Fitting a helical minibinder to a Nocardia DUF6301 protein

A surface that mixes oily and charged groups poses an awkward chemical problem. A binder has to cover the aromatic and aliphatic side chains, yet any polar group it buries along the way loses its water and needs a new partner. The target here, a DUF6301 family protein from Nocardia (possibly a single domain of it), offered such a surface across a set of strands, their loops and a helix near the C-terminus. All structures and binding outcomes below came from computation, and none was measured.

The target sequence was: MTVDVDVDSARAAILSAAEFDWTWSTDNVQRFCEQRGWRIKRELEYGFEVETGFTGPGICMAFSDGKGVVNHIDFTISAKVEPDDMDGMAELSTALEHLTDELKPVLGNPVDRTITDSGIRIQINLPQVEIFLSLTSGVVWVNFTSPAYQRQQEEWDRQLAMGPP

The starting binder, 79 residues long, was: DDDDDDDDDDEEEEREREKKKIKYELLKFIKIQRELRENIMEILYEVKENDDDDDVANELFELAQELIKLEEKIIKLLQ

Computed backbone of the complex, before any changes:
């Protein structure tokens, strides 16, 4: 069965994010969305919902600190493949690898590739944006994250990994 | 026999250990709320995939907002 994943549209969005002048204010991130033709659907105190047009439910949400700074924006690029659909899961993994291979010549090699209980996570470090690609529970997610927020999360994770004091 | 200097050092060290312990527990809460937010996003995916009620999807977005608000309060305590 052929899986439903928007590899070409995802590649275009990721390459655009790599070239965008991120300042991570709410207006700045909303301008990125508008340049993509994505529609700002609902604004809340700590973020906003976006319509992207990607296949499947097309989830996209930006997460803010409530003070005009966006920490990250997450969106899906695929329909769900059921966990017991082994052929479908292999196809999603192959699509993610294909996307990653197409991005390498332009953006460089991924900095980190992590295997979790439910999937794969690929991180691409750029000066103004951290880009994550992940396969989780049969869905492919893309995440653009503020480098400042990413450094904070990494520091907290490091402190937790050292164990209780 | 001058236990006062030793006692002061032990008390300051114990206070510093307690501050680190509290910080560690607060960081655990941040991790837990991030995991809950991820779960909410997965549930939101299911709600929208099944073309379910927009009101439920809106409530799930609002729950994610409350978790972010909690995270910001914890960050303030860490400062």
């Amino acid at each position: 069965m052929t899986v439903d994943v928007d590899v070409d549209s995802a590649r275009a969005a990721i390459l655009s994010a790599a070239e965008f002048d991120w300042t991570w204010s709410t207006d700045n991130v909303q301008r990125f969305c508008e340049q993509r033709g994505w529609r700002i659907k609902r604004e809340l105190e700590y973020g906003f919902e976006v319509e992207t047009g990607f296949t499947g439910p097309g989830i996209c949400m930006a997460f803010s600190d409530g003070k005009g700074v966006v920490n990250h924006i997450d969106f899906t690029i695929s329909a769900k493949v059921e966990p017991d659909d082994m052929d479908g899961m292999a196809e999603l993994s192959t699509a993610l690898e294909h996307l990653t291979d197409e991005l390498k010549p332009v953006l460089g090699n991924p900095v980190d590739r992590t295997i979790t209980d439910s999937g794969i996570r690929i991180q691409i470090n750029l000066p103004q944006v951290e880009i994550f690609l992940s396969l989780t529970s049969g869905v492919v997610w893309v995440n653009f994250t503020s480098p400042a927020y990413q450094r904070q999360q990494e520091e907290w994770d490091r402190q937790l990994a050292m164990g209780p004091p | 026999d001058d236990d006062d200097d030793d006692d002061d050092d032990d008390e300051e060290e114990e206070r510093e250990r307690e501050k680190k312990k509290i910080k560690y527990e607060l960081l655990k809460f941040i991790k837990i709320q991030r995991e809950l937010r991820e779960n909410i996003m997965e549930i939101l995916y299911e709600v929208k995939e099944n073309d379910d009620d927009d009101d439920v999807a809106n409530e799930l977005f609002e729950l994610a907002q409350e978790l972010i608000k909690l995270e910001e309060k914890i960050i303030k305590l860490l400062q």

The binder met the target with two helices. Each mutant was made from the best design so far, called the parent, and compared with it. Mutations always refer to binder positions.

1. With L27V, the binder was predicted to hold the target about as tightly as the parent did. Leu27, in the first helix, had rested against the target's Trp156, Gln159 and Leu160. The shorter valine lost Gln159 but kept both hydrophobic partners, which may have been enough. Elsewhere, the hydrogen bond to target Tyr149 passed from binder Glu71 to binder Arg37. The parent was kept.

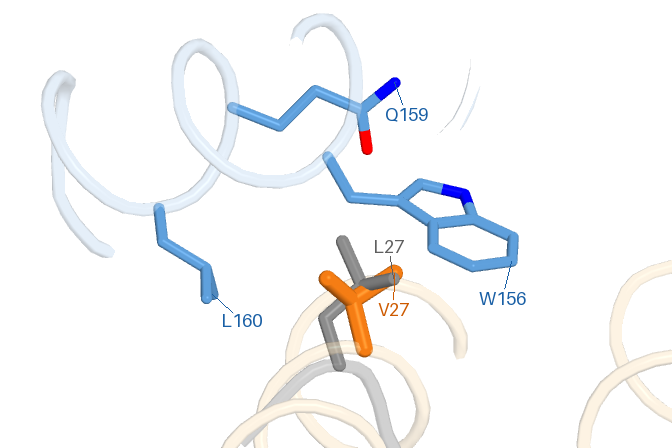
L27V beside target Trp156, Gln159 and Leu160, with the old side chain in gray, the new one in orange and target residues in blue. The close-ups each come from a single predicted structure, whose polar contacts are dashed; the text counts only contacts that most of the models share.

2. When introduced into the second helix, E71D impaired predicted binding. Glu71 had hydrogen-bonded to the target's Tyr149, whereas aspartate, with the same charge but one methylene fewer, made no lasting contact. Lost reach was a likely cause, although the previous mutant had given up this bond without penalty, perhaps because binder Arg37 stepped in. Glu71 stayed.

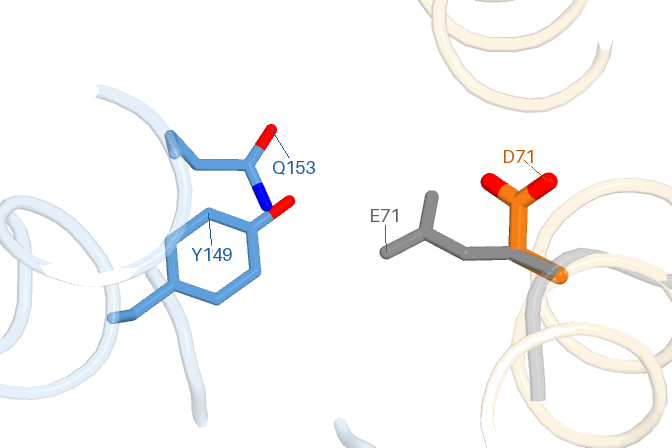
E71D, shown with target Tyr149 and Gln153.

3. With K23Y in place, the binder plausibly bound much as before, according to the model. Lysine and tyrosine at this first-helix position both hydrogen-bonded to the target's Gln159. An amine and a phenol can each donate to an amide, and neither the charge nor the ring seemed to offer an advantage. The mutation was not adopted.

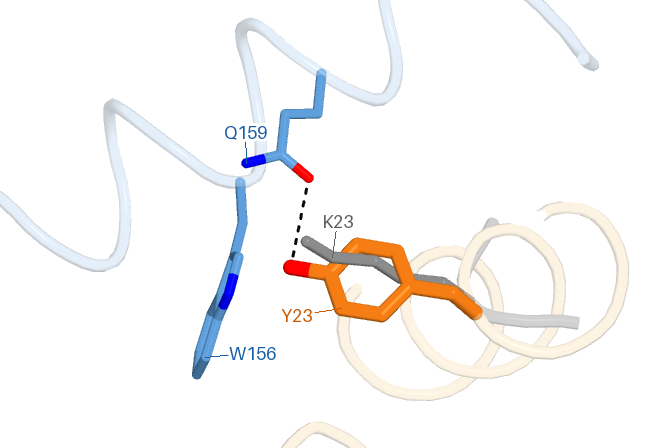
K23Y, shown with target Trp156 and Gln159.

4. The modelled interaction of the K20L mutant kept the strength of the parent's. Lys20, at the edge of the interface in the first helix, lay against Pro165, the target's last residue, and leucine did the same. Lysine's methylenes may already have supplied what little nonpolar surface this proline could use. The parent stood.

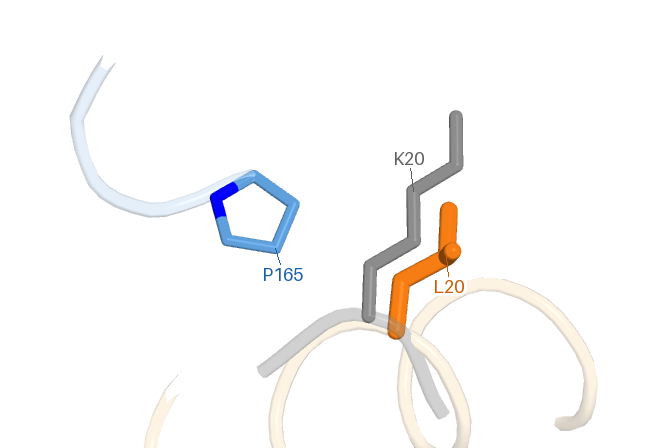
K20L, shown with target Pro165.

5. R34K made no real difference to predicted binding. From the first helix, Arg34 had packed against and hydrogen-bonded to the target's Gln153 while forming a salt bridge with its Asp157. Lysine kept only the hydrogen bond. A guanidinium group bridges two partners more easily than an amine, but exposed salt bridges compete with water and this one may have been worth little. Arg34 remained.

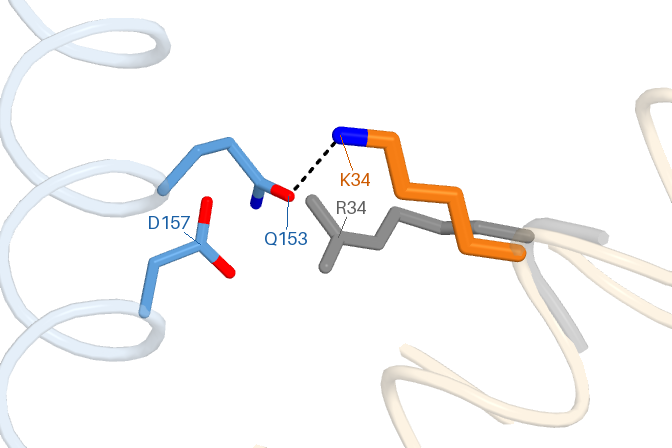
R34K, shown with target Gln153 and Asp157.

6. In terms of computed binding, the K20M mutant was essentially unchanged. Methionine leaned on the target's Pro165 just as lysine and leucine had. With all three giving the same contact and the same result, this position seemed indifferent to charge and branching. It was left as lysine.

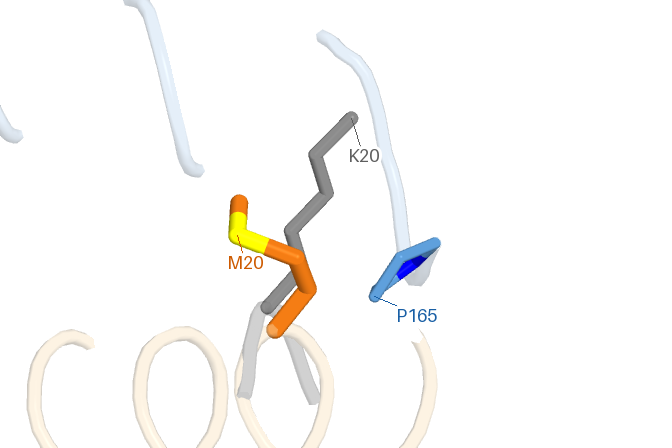
K20M, shown with target Pro165.

7. With Y24F, the binder appeared in the model to bind just as tightly. Tyr24, in the first helix, sat against the target's Leu160 and the tail residues Gly163, Pro164 and Pro165. Phenylalanine preserved all of this. Aromatic faces pack well on proline, so the ring probably did the work without help from the hydroxyl. The parent was retained.

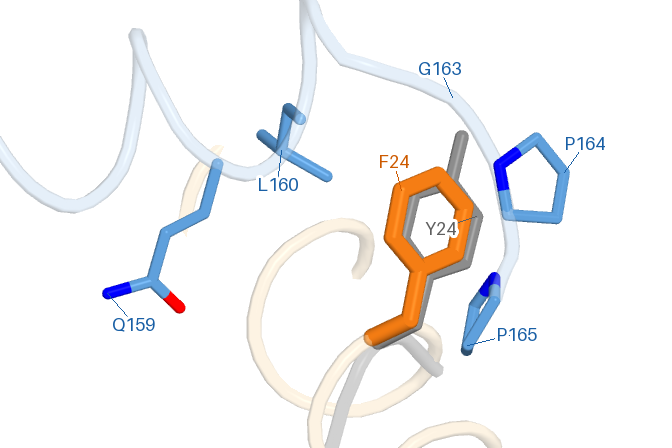
Y24F, shown with target Gln159, Leu160, Gly163, Pro164 and Pro165.

8. Placed in the second helix, K69L weakened predicted binding. Both lysine and leucine packed against the target's Tyr46, while binder Glu72 lost its own contact with that ring. The same loss had been harmless in K23Y and K20M, so the contacts did not explain the drop. Lysine's flexibility or charge may have suited this acidic neighborhood better. Lys69 was kept.

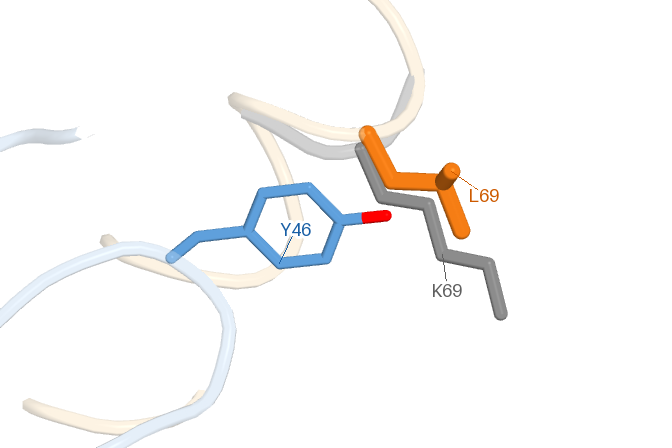
K69L, shown with target Tyr46.

9. Carrying E49L, the binder was expected to bind about equally well. The binder's Glu49, toward the end of the first helix, had only grazed the target's Pro57 and Lys80, and leucine settled against both. However, binder Leu44 slipped off target Ile59, and binder Phe61 off the target's own Glu49, so gains and losses may have cancelled. The mutation was set aside.

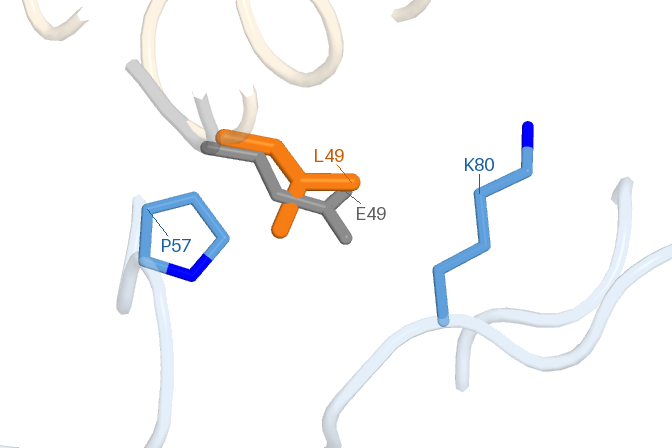
E49L, shown with target Pro57 and Lys80.

10. The predicted interaction of the E49D mutant gained strength over the parent's. Aspartate packed on the target's Pro57, which glutamate had merely brushed. Binder Tyr24 also gained a hydrogen bond to the backbone of target Leu160, and binder Glu46 packed on target Lys80. Similar contacts had appeared in neutral mutants, including leucine's with Pro57, so they did not explain the gain. A short polar side chain may simply have fitted this end of the helix better. E49D became the parent.

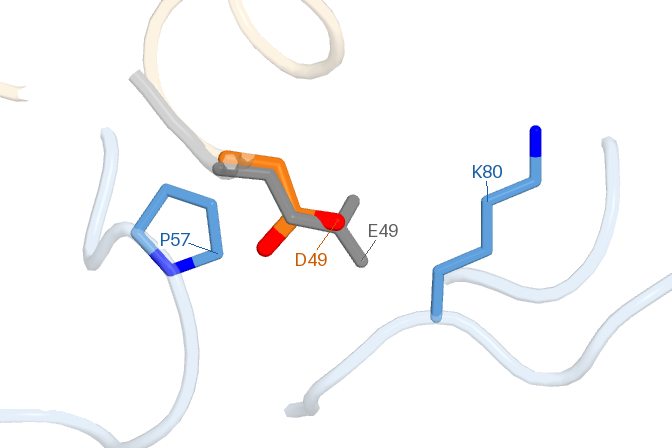
E49D, shown with target Pro57 and Lys80.

11. K21I left the computed binding where it was. Lys21, in the first helix, had scarcely reached the target's Pro165, and isoleucine made proper contact with it. As at position 20, offering a hydrophobic side chain to the probably mobile tip of the target seemed to earn nothing. The E49D parent continued.

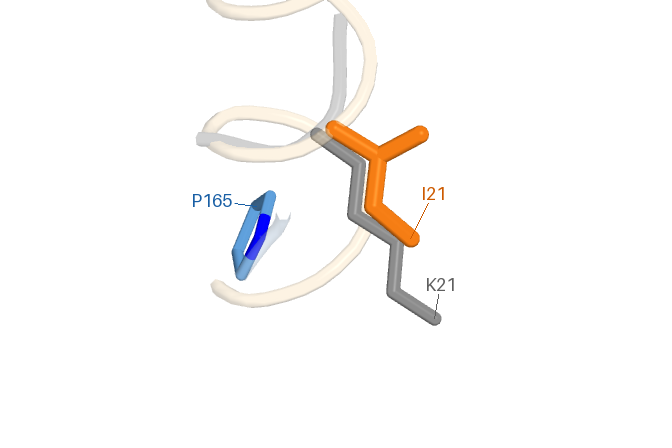
K21I, shown with target Pro165.

12. As for predicted binding, the I68K mutant was improved. Ile68, in the second helix, had packed against the target's Tyr46 and Phe63. Lysine kept both contacts and reached further, hydrogen-bonding to the backbone of target Ser64 and to target Asn71. It probably suited the spot because its carbon chain could cover the rings while its amine found polar partners beyond them. Nearby, binder Ala64 came against target Phe63, and binder Gln65 traded a hydrogen bond to the backbone of target Tyr46 for one to that of target Ala62. I68K joined E49D in the parent.

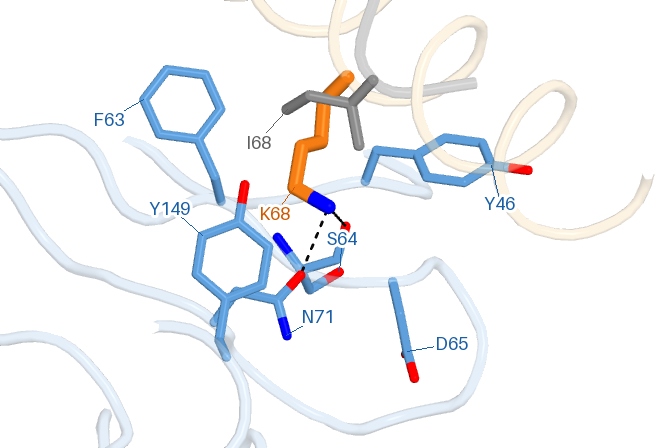
I68K, shown with target Tyr46, Phe63, Ser64, Asp65, Asn71 and Tyr149.

13. With L78I, the modelled grip on the target was about the same. Leu78, at the end of the second helix, had touched the target's Trp156, and its beta-branched isomer no longer did so reliably. Binder Leu27, Ile30 and Ile75 still covered that indole, which may have made the contact dispensable. Leu78 stayed.

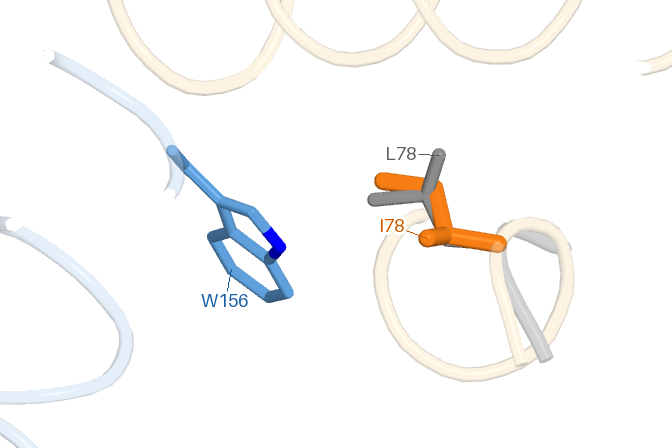
L78I, shown with target Trp156.

14. Introduced again, now alongside E49D and I68K, Y24F had no appreciable effect on predicted binding. The ring still lay on the target's Leu160, Gly163, Pro164 and Pro165. Far from the mutation, binder Lys48 lost its salt bridge with target Glu49 at no evident cost. The hydroxyl looked optional in both backgrounds, and the parent was unchanged.

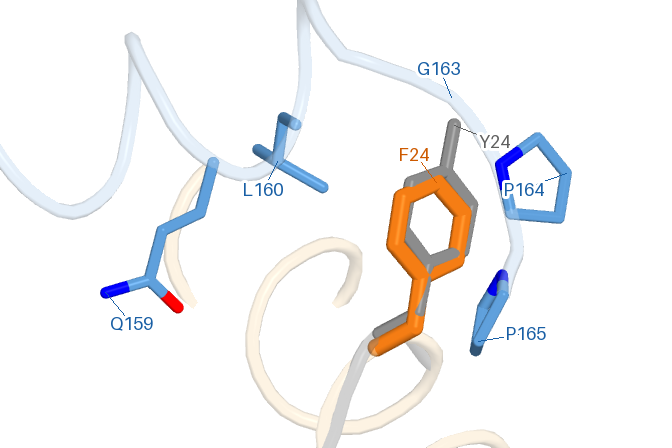
Y24F, shown with target Gln159, Leu160, Gly163, Pro164 and Pro165.

15. With E42D in place, the prediction pointed to much the same binding. The binder's Glu42, in the first helix, only skimmed the target's Thr136 and Trp141, and aspartate skimmed Trp141 alone. Shortening an acid that had no firm partner presumably removed little. The mutation was not carried forward.

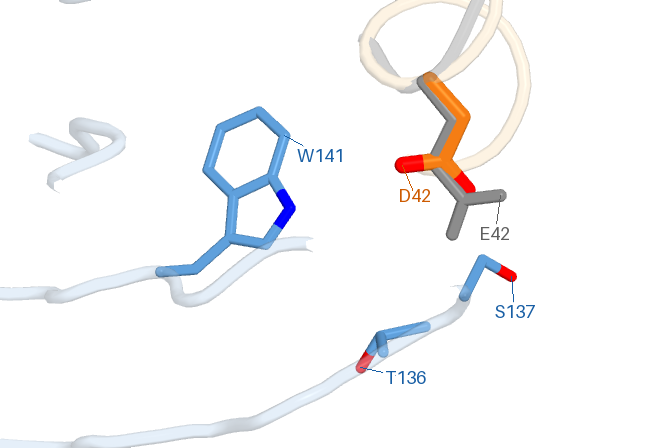
E42D, shown with target Thr136, Ser137 and Trp141.

16. The computed interaction of the M41K mutant roughly matched the parent's. Met41, in the first helix, had nestled against the target's Met61, Phe63 and Trp141. Lysine kept Met61 and Trp141, lost Phe63 and formed a salt bridge with target Asp74, an acid that binder Glu38 now also approached. The new ion pair may have just paid for that repulsion and for placing a charge among hydrophobic residues. Met41 was retained.

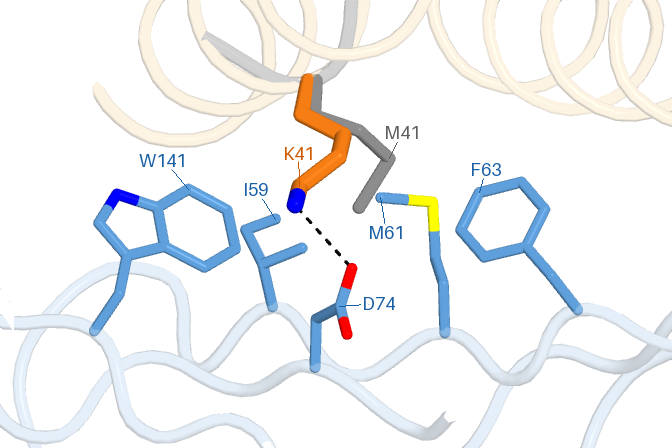
M41K, shown with target Ile59, Met61, Phe63, Asp74 and Trp141.

17. E46D made predicted binding no different. The binder's Glu46, in the first helix, both packed against the target's Lys80 and formed a salt bridge with it. Aspartate lost the packing but kept the bridge, suggesting that the flexible lysine could meet an acid of either length. The parent was kept.

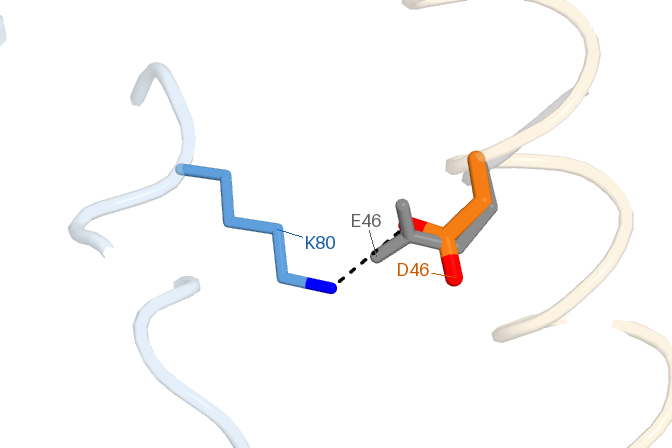
E46D, shown with target Lys80.

The best design overall carried E49D and I68K. It was predicted to bind far better than the starting design, and its interface was modelled with confidence.

Its sequence was: DDDDDDDDDDEEEEREREKKKIKYELLKFIKIQRELRENIMEILYEVKDNDDDDDVANELFELAQELKKLEEKIIKLLQ

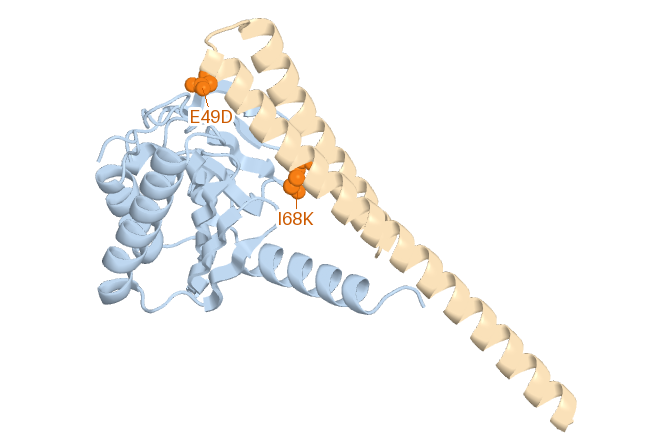
The final complex, with the target in pale blue, the binder in pale orange and the side chains that differ from the start as orange spheres.

For this target, the predictions favored nonpolar cover on two patches. On the target's helix and tail, binder Leu27, Ile30 and Ile75 surrounded Trp156, and an aromatic ring at binder position 24 spanned Leu160 and the terminal prolines. On the target's strands, binder Met41, Leu44, Tyr45 and Phe61 covered the area around Ile59 and Met61, with Tyr45 also hydrogen-bonding to the backbone of target Ser78 and Lys80. Of those four, only position 41 was varied, so the roles of the rest were inferred from structure alone.

The clearest predicted preferences were for polar side chains of suitable length. At binder position 68, the model favored lysine, able to cross target Tyr46 and Phe63 and reach Ser64 and Asn71. It also favored lysine at binder position 69, glutamate at 71 to reach target Tyr149, and aspartate at 49 beside target Pro57. Either acid served at binder position 46, opposite target Lys80. The changes to avoid, by these predictions, were shortening binder Glu71 and replacing binder Lys69 with leucine, while extra hydrophobicity at binder positions 20, 21 and 49 brought no computed benefit.